The target is a MerR family transcriptional regulator from Hyphomicrobiales, and the sequence shown may be one domain of it.

Target sequence: MYTPTFEDGLPTTDVVGLENRPHQIGELAEKFGITLRTIRFYEERGLIKPRRASARVRLYDLAEVGRLGLIVACRRYGLGVDEIADLLTVRDRDGIAAYRPHLIAALAARRDAMRTEIREAELRLADLDHWLGEIEQSL

Starting design, a 66-residue minibinder: MTEEEREEKIEDIKSYIRAMIKRLKENPGSMSVTQLIASLLSLFDEYPPEIVIEAFKEVAKEEAAQ

Backbone model:
Amino acid sequence: MYTPTFEDGLPTTDVVGLENRPHQIGELAEKFGITLRTIRFYEERGLIKPRRASARVRLYDLAEVGRLGLIVACRRYGLGVDEIADLLTVRDRDGIAAYRPHLIAALAARRDAMRTEIREAELRLADLDHWLGEIEQSL
Amino acid sequence: MTEEEREEKIEDIKSYIRAMIKRLKENPGSMSVTQLIASLLSLFDEYPPEIVIEAFKEVAKEEAAQ
Repeated sequence: MYTPTFEDGLPTTDVVGLENRPHQIGELAEKFGITLRTIRFYEERGLIKPRRASARVRLYDLAEVGRLGLIVACRRYGLGVDEIADLLTVRDRDGIAAYRPHLIAALAARRDAMRTEIREAELRLADLDHWLGEIEQSL
Repeated sequence: MTEEEREEKIEDIKSYIRAMIKRLKENPGSMSVTQLIASLLSLFDEYPPEIVIEAFKEVAKEEAAQ
């Protein structure tokens, strides 16, 4: 499993495991373990903006590779596409310092939601164990 | 779909195939047979079979010319 580190709010190429040069979409799909369609969807939503090398070839520079890494990480932890778009708008407009508190708040909210989900699952498991015990005793 | 759109999709698929080939050459055993099959099947889920096949043919030709 690949987990990017954030340097200035973006993963580095060393952590992503990609050479320090612009990349085509298929290289990114392979490295991040996502589909070509998923990357094209993020592009269509304006989250990433490749440069055209020709009519048919799109290149993602290191900054765009970093943005994709951030998007992938946020999606893994359940942030919505619109939520990520808002975060990136703040970053683009006001810089990394302005966006970092919003990212932290969003991720902290996901952490708290996950903790609640775990607690609820533990309660359901305890209920299941009890029912199984009753069934087994009645045999 | 336009011929331009078709060629763009072929190039996207080719870049993915090349990346898989590079991974297999540089890190033998980094991808199980199951992972390889799933990756290939995902291409057919996302694109018309004829453009996936064309992309594979073009990459195979590129590899043979090396």

Every structure and every binding outcome described here is computed; none has been measured.

Trial 1 makes three substitutions on helix 1 of the binder: E7W, E8Y and K22M. In the starting design, Glu7 packs on target Arg56 and forms a salt bridge with it. Glu8 also packs on Arg56 and pairs its charge with target Arg40, Arg52 and Arg58. Lys22 forms a salt bridge with target Glu19, though target Arg21, of like charge, is close by. The triple variant is predicted to bind worse, so the starting design remains the parent. Trp7 still packs on Arg56, and Tyr8 lies across target residues 52 and 55 to 58, with hydrogen bonds to Arg52 and to the backbone of Ala55. Met22 finds no lasting partner. The likely reason is charge: two acids facing a cluster of arginines are gone, and aromatic surface doesn't replace them.

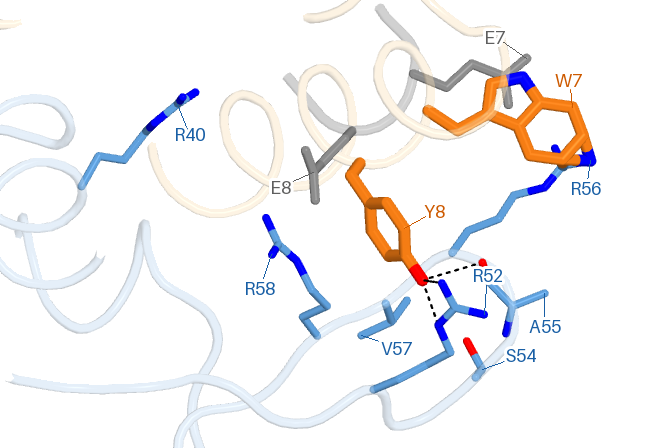
The old side chains are gray, the new ones from E7W and E8Y orange, and the target's residues, among them Arg52, Arg56 and Arg58, blue. The close-ups each come from a single predicted structure, whose polar contacts are dashed; the text goes by what most predictions agree on, which may be fewer bonds.

Trial 2 pairs E8Q with E46R. Glu8 is the residue we have just met, amid three target arginines. Glu46 is at the end of helix 2, where it packs on target Thr35 and Arg37 and hydrogen-bonds to Thr35 and to the backbone of Arg37. The binder's own backbone at 46 also hydrogen-bonds to Arg37. This variant is predicted to bind much more weakly, and the parent stays. The model offers no arrangement we can trust, so there are no new contacts to read. A plausible cause is that Gln8 loses a negative charge while Arg46 brings a positive one towards a target surface already rich in arginine, but the two effects can't be separated.

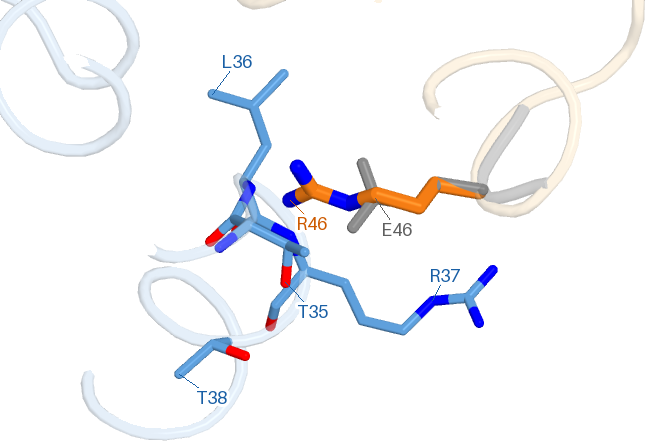
E46R, with the variant laid onto the earlier design's pose, near target Thr35, Leu36, Arg37 and Thr38.

Trial 3 puts in two prolines, E7P on helix 1 and D45P on helix 2. Glu7 has its packing and salt bridge with target Arg56; Asp45 only grazes target Arg37. The variant is predicted to bind far worse, and the parent is unchanged. Once more the placement of the binder is too uncertain to interpret. Proline fits poorly inside a helix, so damage to the binder's own shape is a reasonable suspicion, on top of the lost acid at 7.

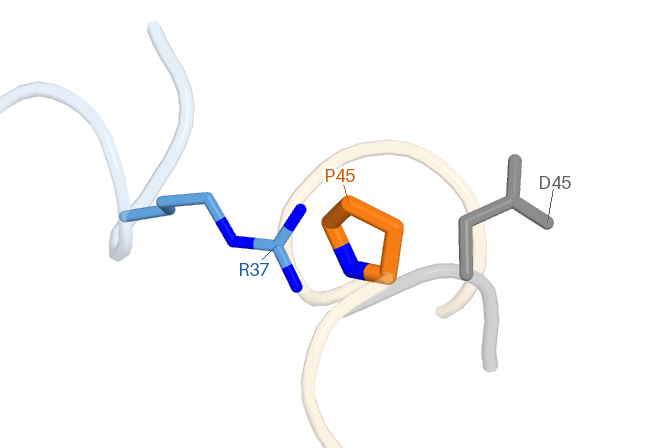
D45P, with the variant laid onto the earlier design's pose, near target Arg37.

Trial 4 combines I13L on helix 1 with M31E in the loop between the helices. Both old residues are marginal: Ile13 just reaches target Leu36, and Met31 just reaches target Glu30. Even so, the pair is predicted to bind much worse, and we keep the parent. The modelled pose isn't dependable. Glu31 would bring a negative charge near the target's own Glu30, which may hurt, but contacts this slight don't really account for so large a drop.

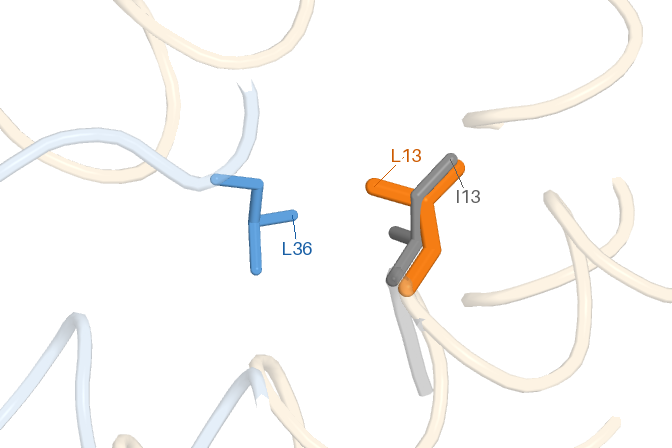
I13L, with the variant laid onto the earlier design's pose, near target Leu36.

Trial 5 carries R18Q and M20K on helix 1 and A38S on helix 2. Arg18 brushes target Gln24, Met20 brushes target Glu30, and Ala38 touches nothing on the target. Together they are predicted to bind better, and all three substitutions go into the new parent. Gln18 and Ser38 have no steady target contact. Lys20, by contrast, packs on Glu30 and forms a salt bridge with it, while the backbone hydrogen bond from Glu46 to Arg37 disappears. The new charge pair is the likeliest source of the gain, though the three changes were never tested apart.

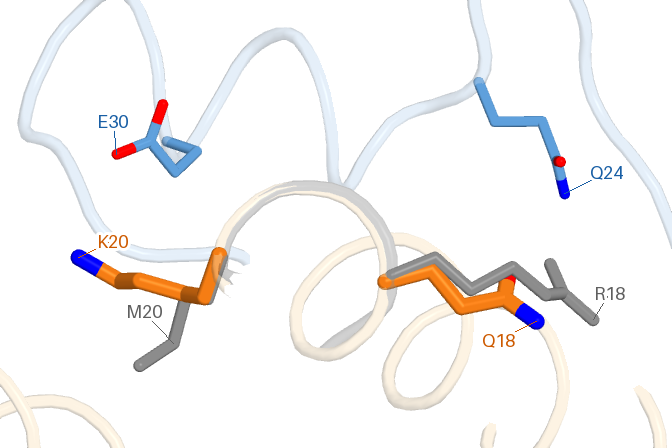
R18Q and M20K beside target Gln24 and Glu30.

Trial 6 tries E7V with L43I. In this parent Glu7 packs on target Arg56, without the salt bridge seen at the start, and Leu43 on helix 2 lightly touches target Leu36. The variant is predicted to bind more weakly, so the parent holds. Val7 still packs on Arg56, Ile43 loses its faint contact, and Glu11 no longer packs on target Val57. Valine is small and uncharged, so it probably offers Arg56 less than glutamate does, even when no salt bridge is modelled.

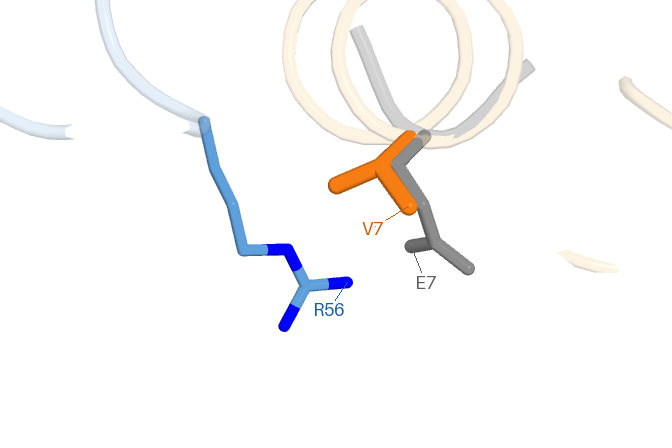
E7V beside target Arg56.

Trial 7 places three rings on helix 1: E11Y, D12F and A19H. Glu11 packs on target Arg56 and Val57. Asp12 packs on target Ile25 and forms a salt bridge with Arg58. Ala19 is tucked against target Glu27 and Glu30. This design is predicted to bind far more weakly, and the parent stays in place. No reliable pose emerges. The new side chains are all bulkier than the old, and two acids are lost near arginines, so crowding, lost charge or both may be to blame.

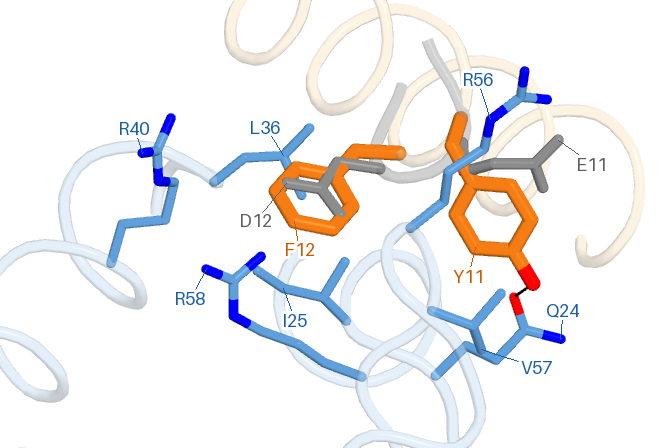
E11Y and D12F in the region of target Gln24, Ile25, Leu36, Arg40, Arg56, Val57 and Arg58.

Trial 8 consists of Q18R, L24F and Y47F. Gln18 and Leu24, both on helix 1, have no steady partner on the target; Tyr47, in the loop after helix 2, packs on target Leu36. The combination is predicted to bind more tightly, and it becomes the parent, with Arg back at 18. Arg18 now hydrogen-bonds to target Gln24, and Phe47 keeps the packing on Leu36. Phe24 still doesn't touch the target. Elsewhere, Arg23 packs on target Glu30, and Glu46 adds a hydrogen bond to the backbone of Leu36. Position 47 seems to need its ring rather than its hydroxyl, but how much each substitution contributes is unknown.

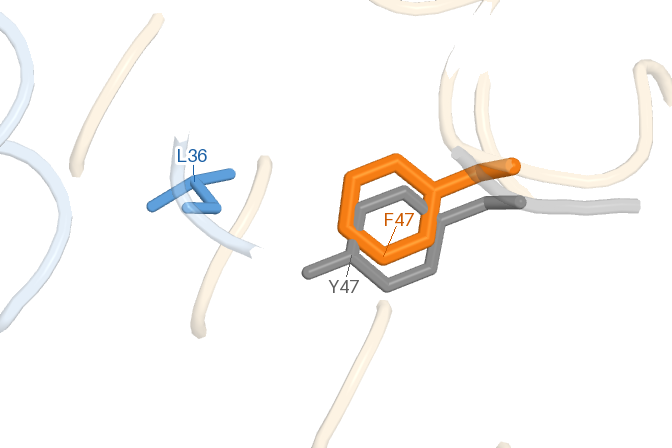
Y47F beside target Leu36.

Trial 9 makes K20R on helix 1 and E46Q at the end of helix 2. Lys20 packs on target Glu30 and forms a salt bridge with it. Glu46 packs on target Thr35 and Arg37 and hydrogen-bonds to the backbone of Leu36 and Arg37. The result is predicted to bind much worse, and the parent is kept. The whole binder shifts on the target, and neither Arg20 nor Gln46 holds a steady contact. Since arginine keeps the positive charge at 20, the lost acid at 46 is the more obvious suspect, but the pair doesn't prove it.

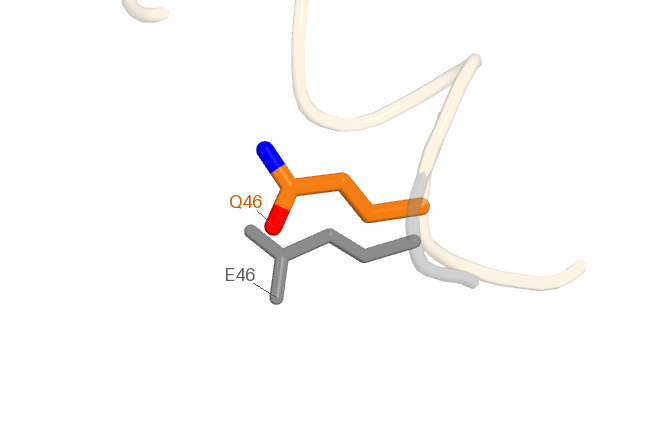
E46Q, with the old binder laid onto the new pose, where no target residue is close enough to be drawn.

Trial 10 brings E3P, near the start of helix 1, together with E46K. Glu3 has no steady target contact, whereas Glu46 has the packing and backbone hydrogen bonds just described. The variant is predicted to bind far worse, and the parent survives. Its pose can't be relied on. Lys46 would set a positive charge near target Arg37, a likely source of repulsion, though a proline at 3 could also matter.

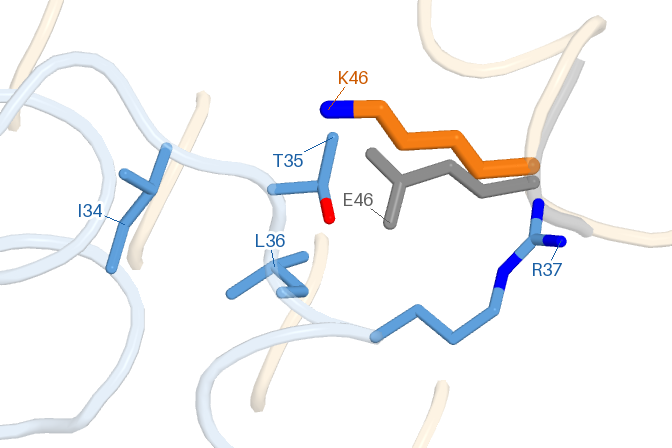
E46K, with the variant laid onto the earlier design's pose, near target Ile34, Thr35, Leu36 and Arg37.

Trial 11 joins E7D, D12N and D45E. Glu7 packs on target Arg56; Asp12 packs on target Ile25 and forms salt bridges with Arg40 and Arg58; Asp45 is free of the target. The prediction is for much weaker binding, and the parent remains. Asp7 packs on Arg56 and even gains a salt bridge with it. Asn12 keeps only Ile25, Glu45 merely skims Arg37, and Glu8 loses its salt bridge with Arg40. Fewer charge pairs overall may explain part of the drop, but no single substitution can be blamed.

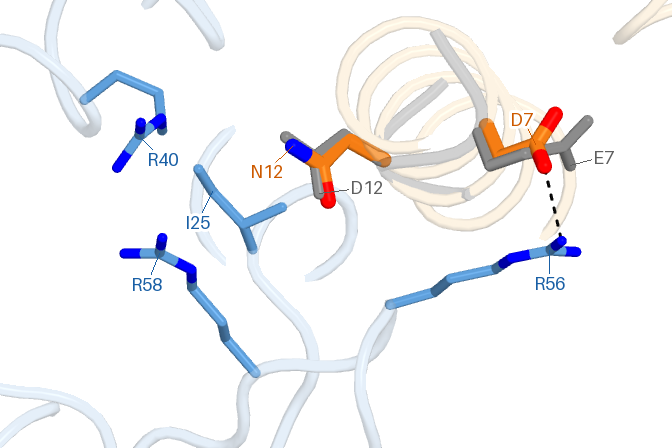
E7D and D12N beside target Ile25, Arg40, Arg56 and Arg58.

Trial 12 tests E7K, R18Q and D45H. Glu7 packs on target Arg56, Arg18 hydrogen-bonds to target Gln24, and Asp45 makes no steady contact. The trio is predicted to bind worse, and the parent is retained. Lys7 still packs on Arg56, but now with like charges close together. Gln18 has no steady partner, His45 barely meets Arg37, and Glu11 loses a hydrogen bond to Gln24. Repulsion at 7 is the simplest reading, with the lost contact at 18 perhaps adding to it.

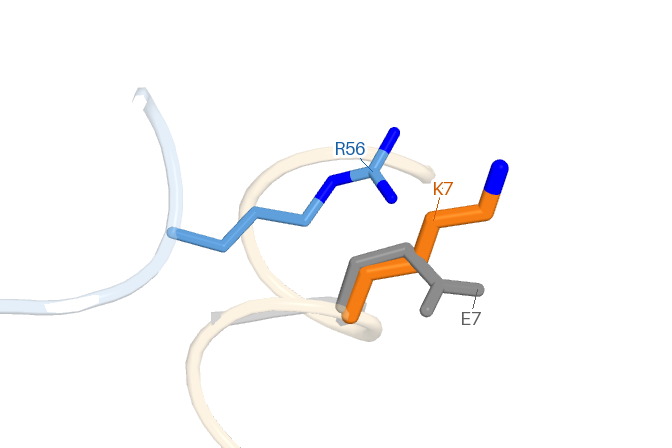
E7K beside target Arg56.

Trial 13 combines E4R and E8D on helix 1 with L43N on helix 2. Glu4 has no steady contact, Glu8 forms salt bridges with target Arg40, Arg52 and Arg58, and Leu43 slightly touches target Leu36. This variant is predicted to bind much more weakly, and the parent is unchanged. Arg4 packs on Arg52 despite their like charge, Asp8 pairs only with Arg52, and Asn43 hardly reaches target Ile34 and Thr35. Phe44 now packs on Leu36 and Glu46 pairs with Arg40, but Glu7, Glu11 and Lys20 each lose a contact. Aspartate has the right charge but a shorter reach, which fits the lost partners at 8.

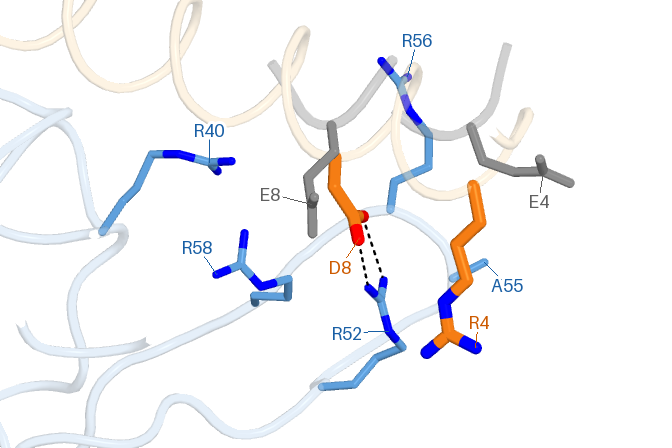
E4R and E8D among target Arg40, Arg52, Ala55, Arg56 and Arg58.

Trial 14 changes two neighbours on the same face of helix 1, D12T and Y16I. Asp12 has target Ile25, Arg40 and Arg58; Tyr16 packs on target Gly26, Ala29, Glu30 and Leu36. The pair is predicted to bind far worse, and we stay with the parent. The model gives no pose worth reading closely. Isoleucine is smaller than tyrosine and has no ring, so it probably fills this patch less well, though the change at 12 is tangled up with it.

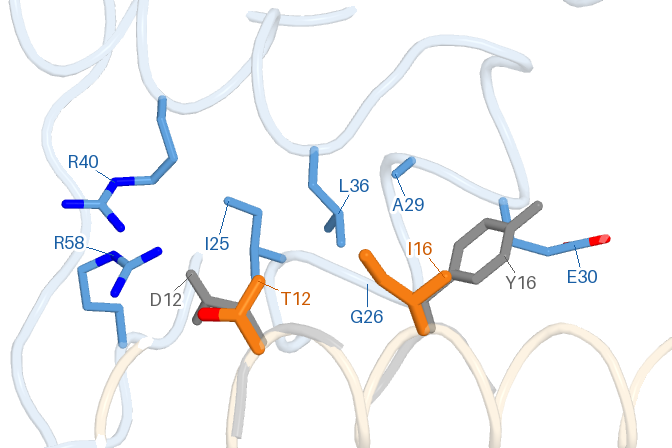
D12T and Y16I, with the variant laid onto the earlier design's pose, near target Ile25, Gly26, Ala29, Glu30, Leu36, Arg40 and Arg58.

Trial 15 returns to the same tyrosine with Y16L, alongside D45E. Tyr16 has the four packing partners just listed, and Asp45 has none. The variant is predicted to bind more weakly, so the parent stands. Leu16 still packs on Gly26, Glu30 and Leu36 but loses Ala29, and Glu45 remains without a partner. Hydrogen bonds from Glu11 to Gln24 and from Glu46 to the backbone of Leu36 also go. Leucine is greasy enough for the patch, but it probably covers less of it than an aromatic ring.

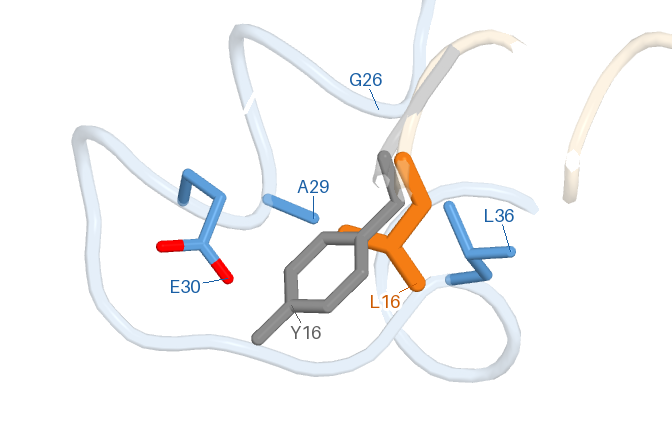
Y16L beside target Gly26, Ala29, Glu30 and Leu36.

Trial 16 applies K9W and D12S, both on helix 1. Lys9 has no steady target contact, while Asp12 packs on target Ile25 and holds salt bridges with Arg40 and Arg58. The double variant is predicted to bind better, and both substitutions enter the parent. Trp9 packs on target Leu36, Arg37 and Arg40, Ser12 packs on Leu36, and Phe47 now reaches Arg37 as well. Glu11 loses its hydrogen bond to Gln24. The broad, greasy surface of tryptophan plausibly outweighs the two lost salt bridges, but we can't tell whether D12S helps or is merely tolerated.

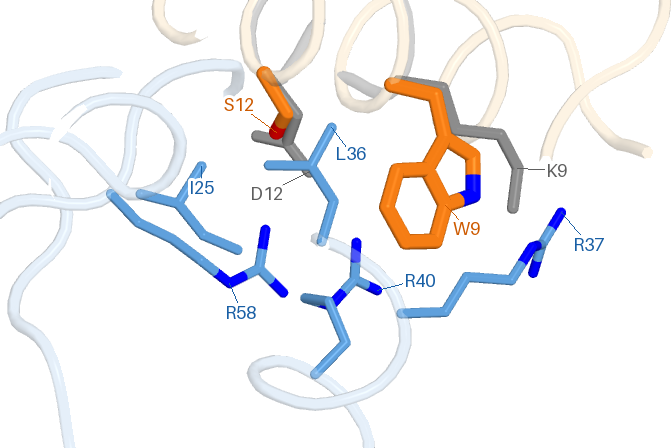
K9W and D12S beside target Ile25, Leu36, Arg37, Arg40 and Arg58.

That last parent is the best design overall, and it is predicted to bind far better than the starting one. It differs from the start by K9W, D12S, M20K, L24F, A38S and Y47F.

Final design: MTEEEREEWIESIKSYIRAKIKRFKENPGSMSVTQLISSLLSLFDEFPPEIVIEAFKEVAKEEAAQ

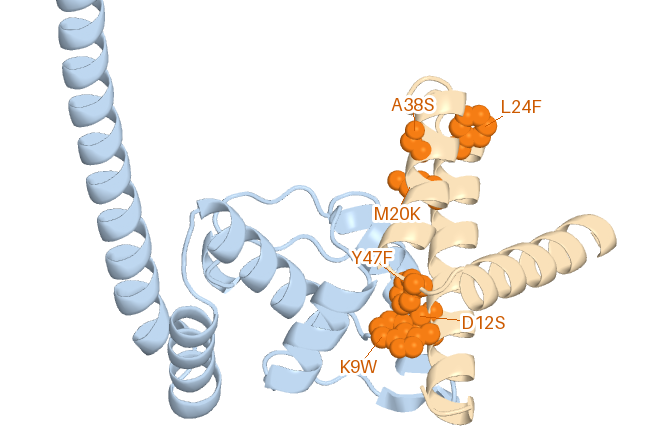
The whole final complex, with the target pale blue, the binder pale orange, and the side chains that differ from the start shown as orange spheres.

So what does this target want from a binder? The predictions favor acids facing its arginines. Glutamate at 7 and 8 was never improved on: aromatic, neutral, shorter and, at 7, positive replacements all came in losing sets. Glutamate at 46 looks just as valuable, since arginine, glutamine and lysine there all went with large predicted losses, always with a partner substitution.

Around target Leu36, they favor broad, greasy side chains: tryptophan at 9, tyrosine at 16 and an aromatic at 47. Leucine and isoleucine at 16 both fell short. Near target Glu30, a lysine at 20 is favored, and arginine at 18 may help through Gln24.

Position 12 calls for caution. Phenylalanine, asparagine and threonine appeared in losing sets, yet serine appeared in a winning one beside Trp9, so an acid there is not strictly required.

What the predictions advise against is positive charge near the target's arginines, proline within the helices, and trading away the acids at 7, 8 or 46.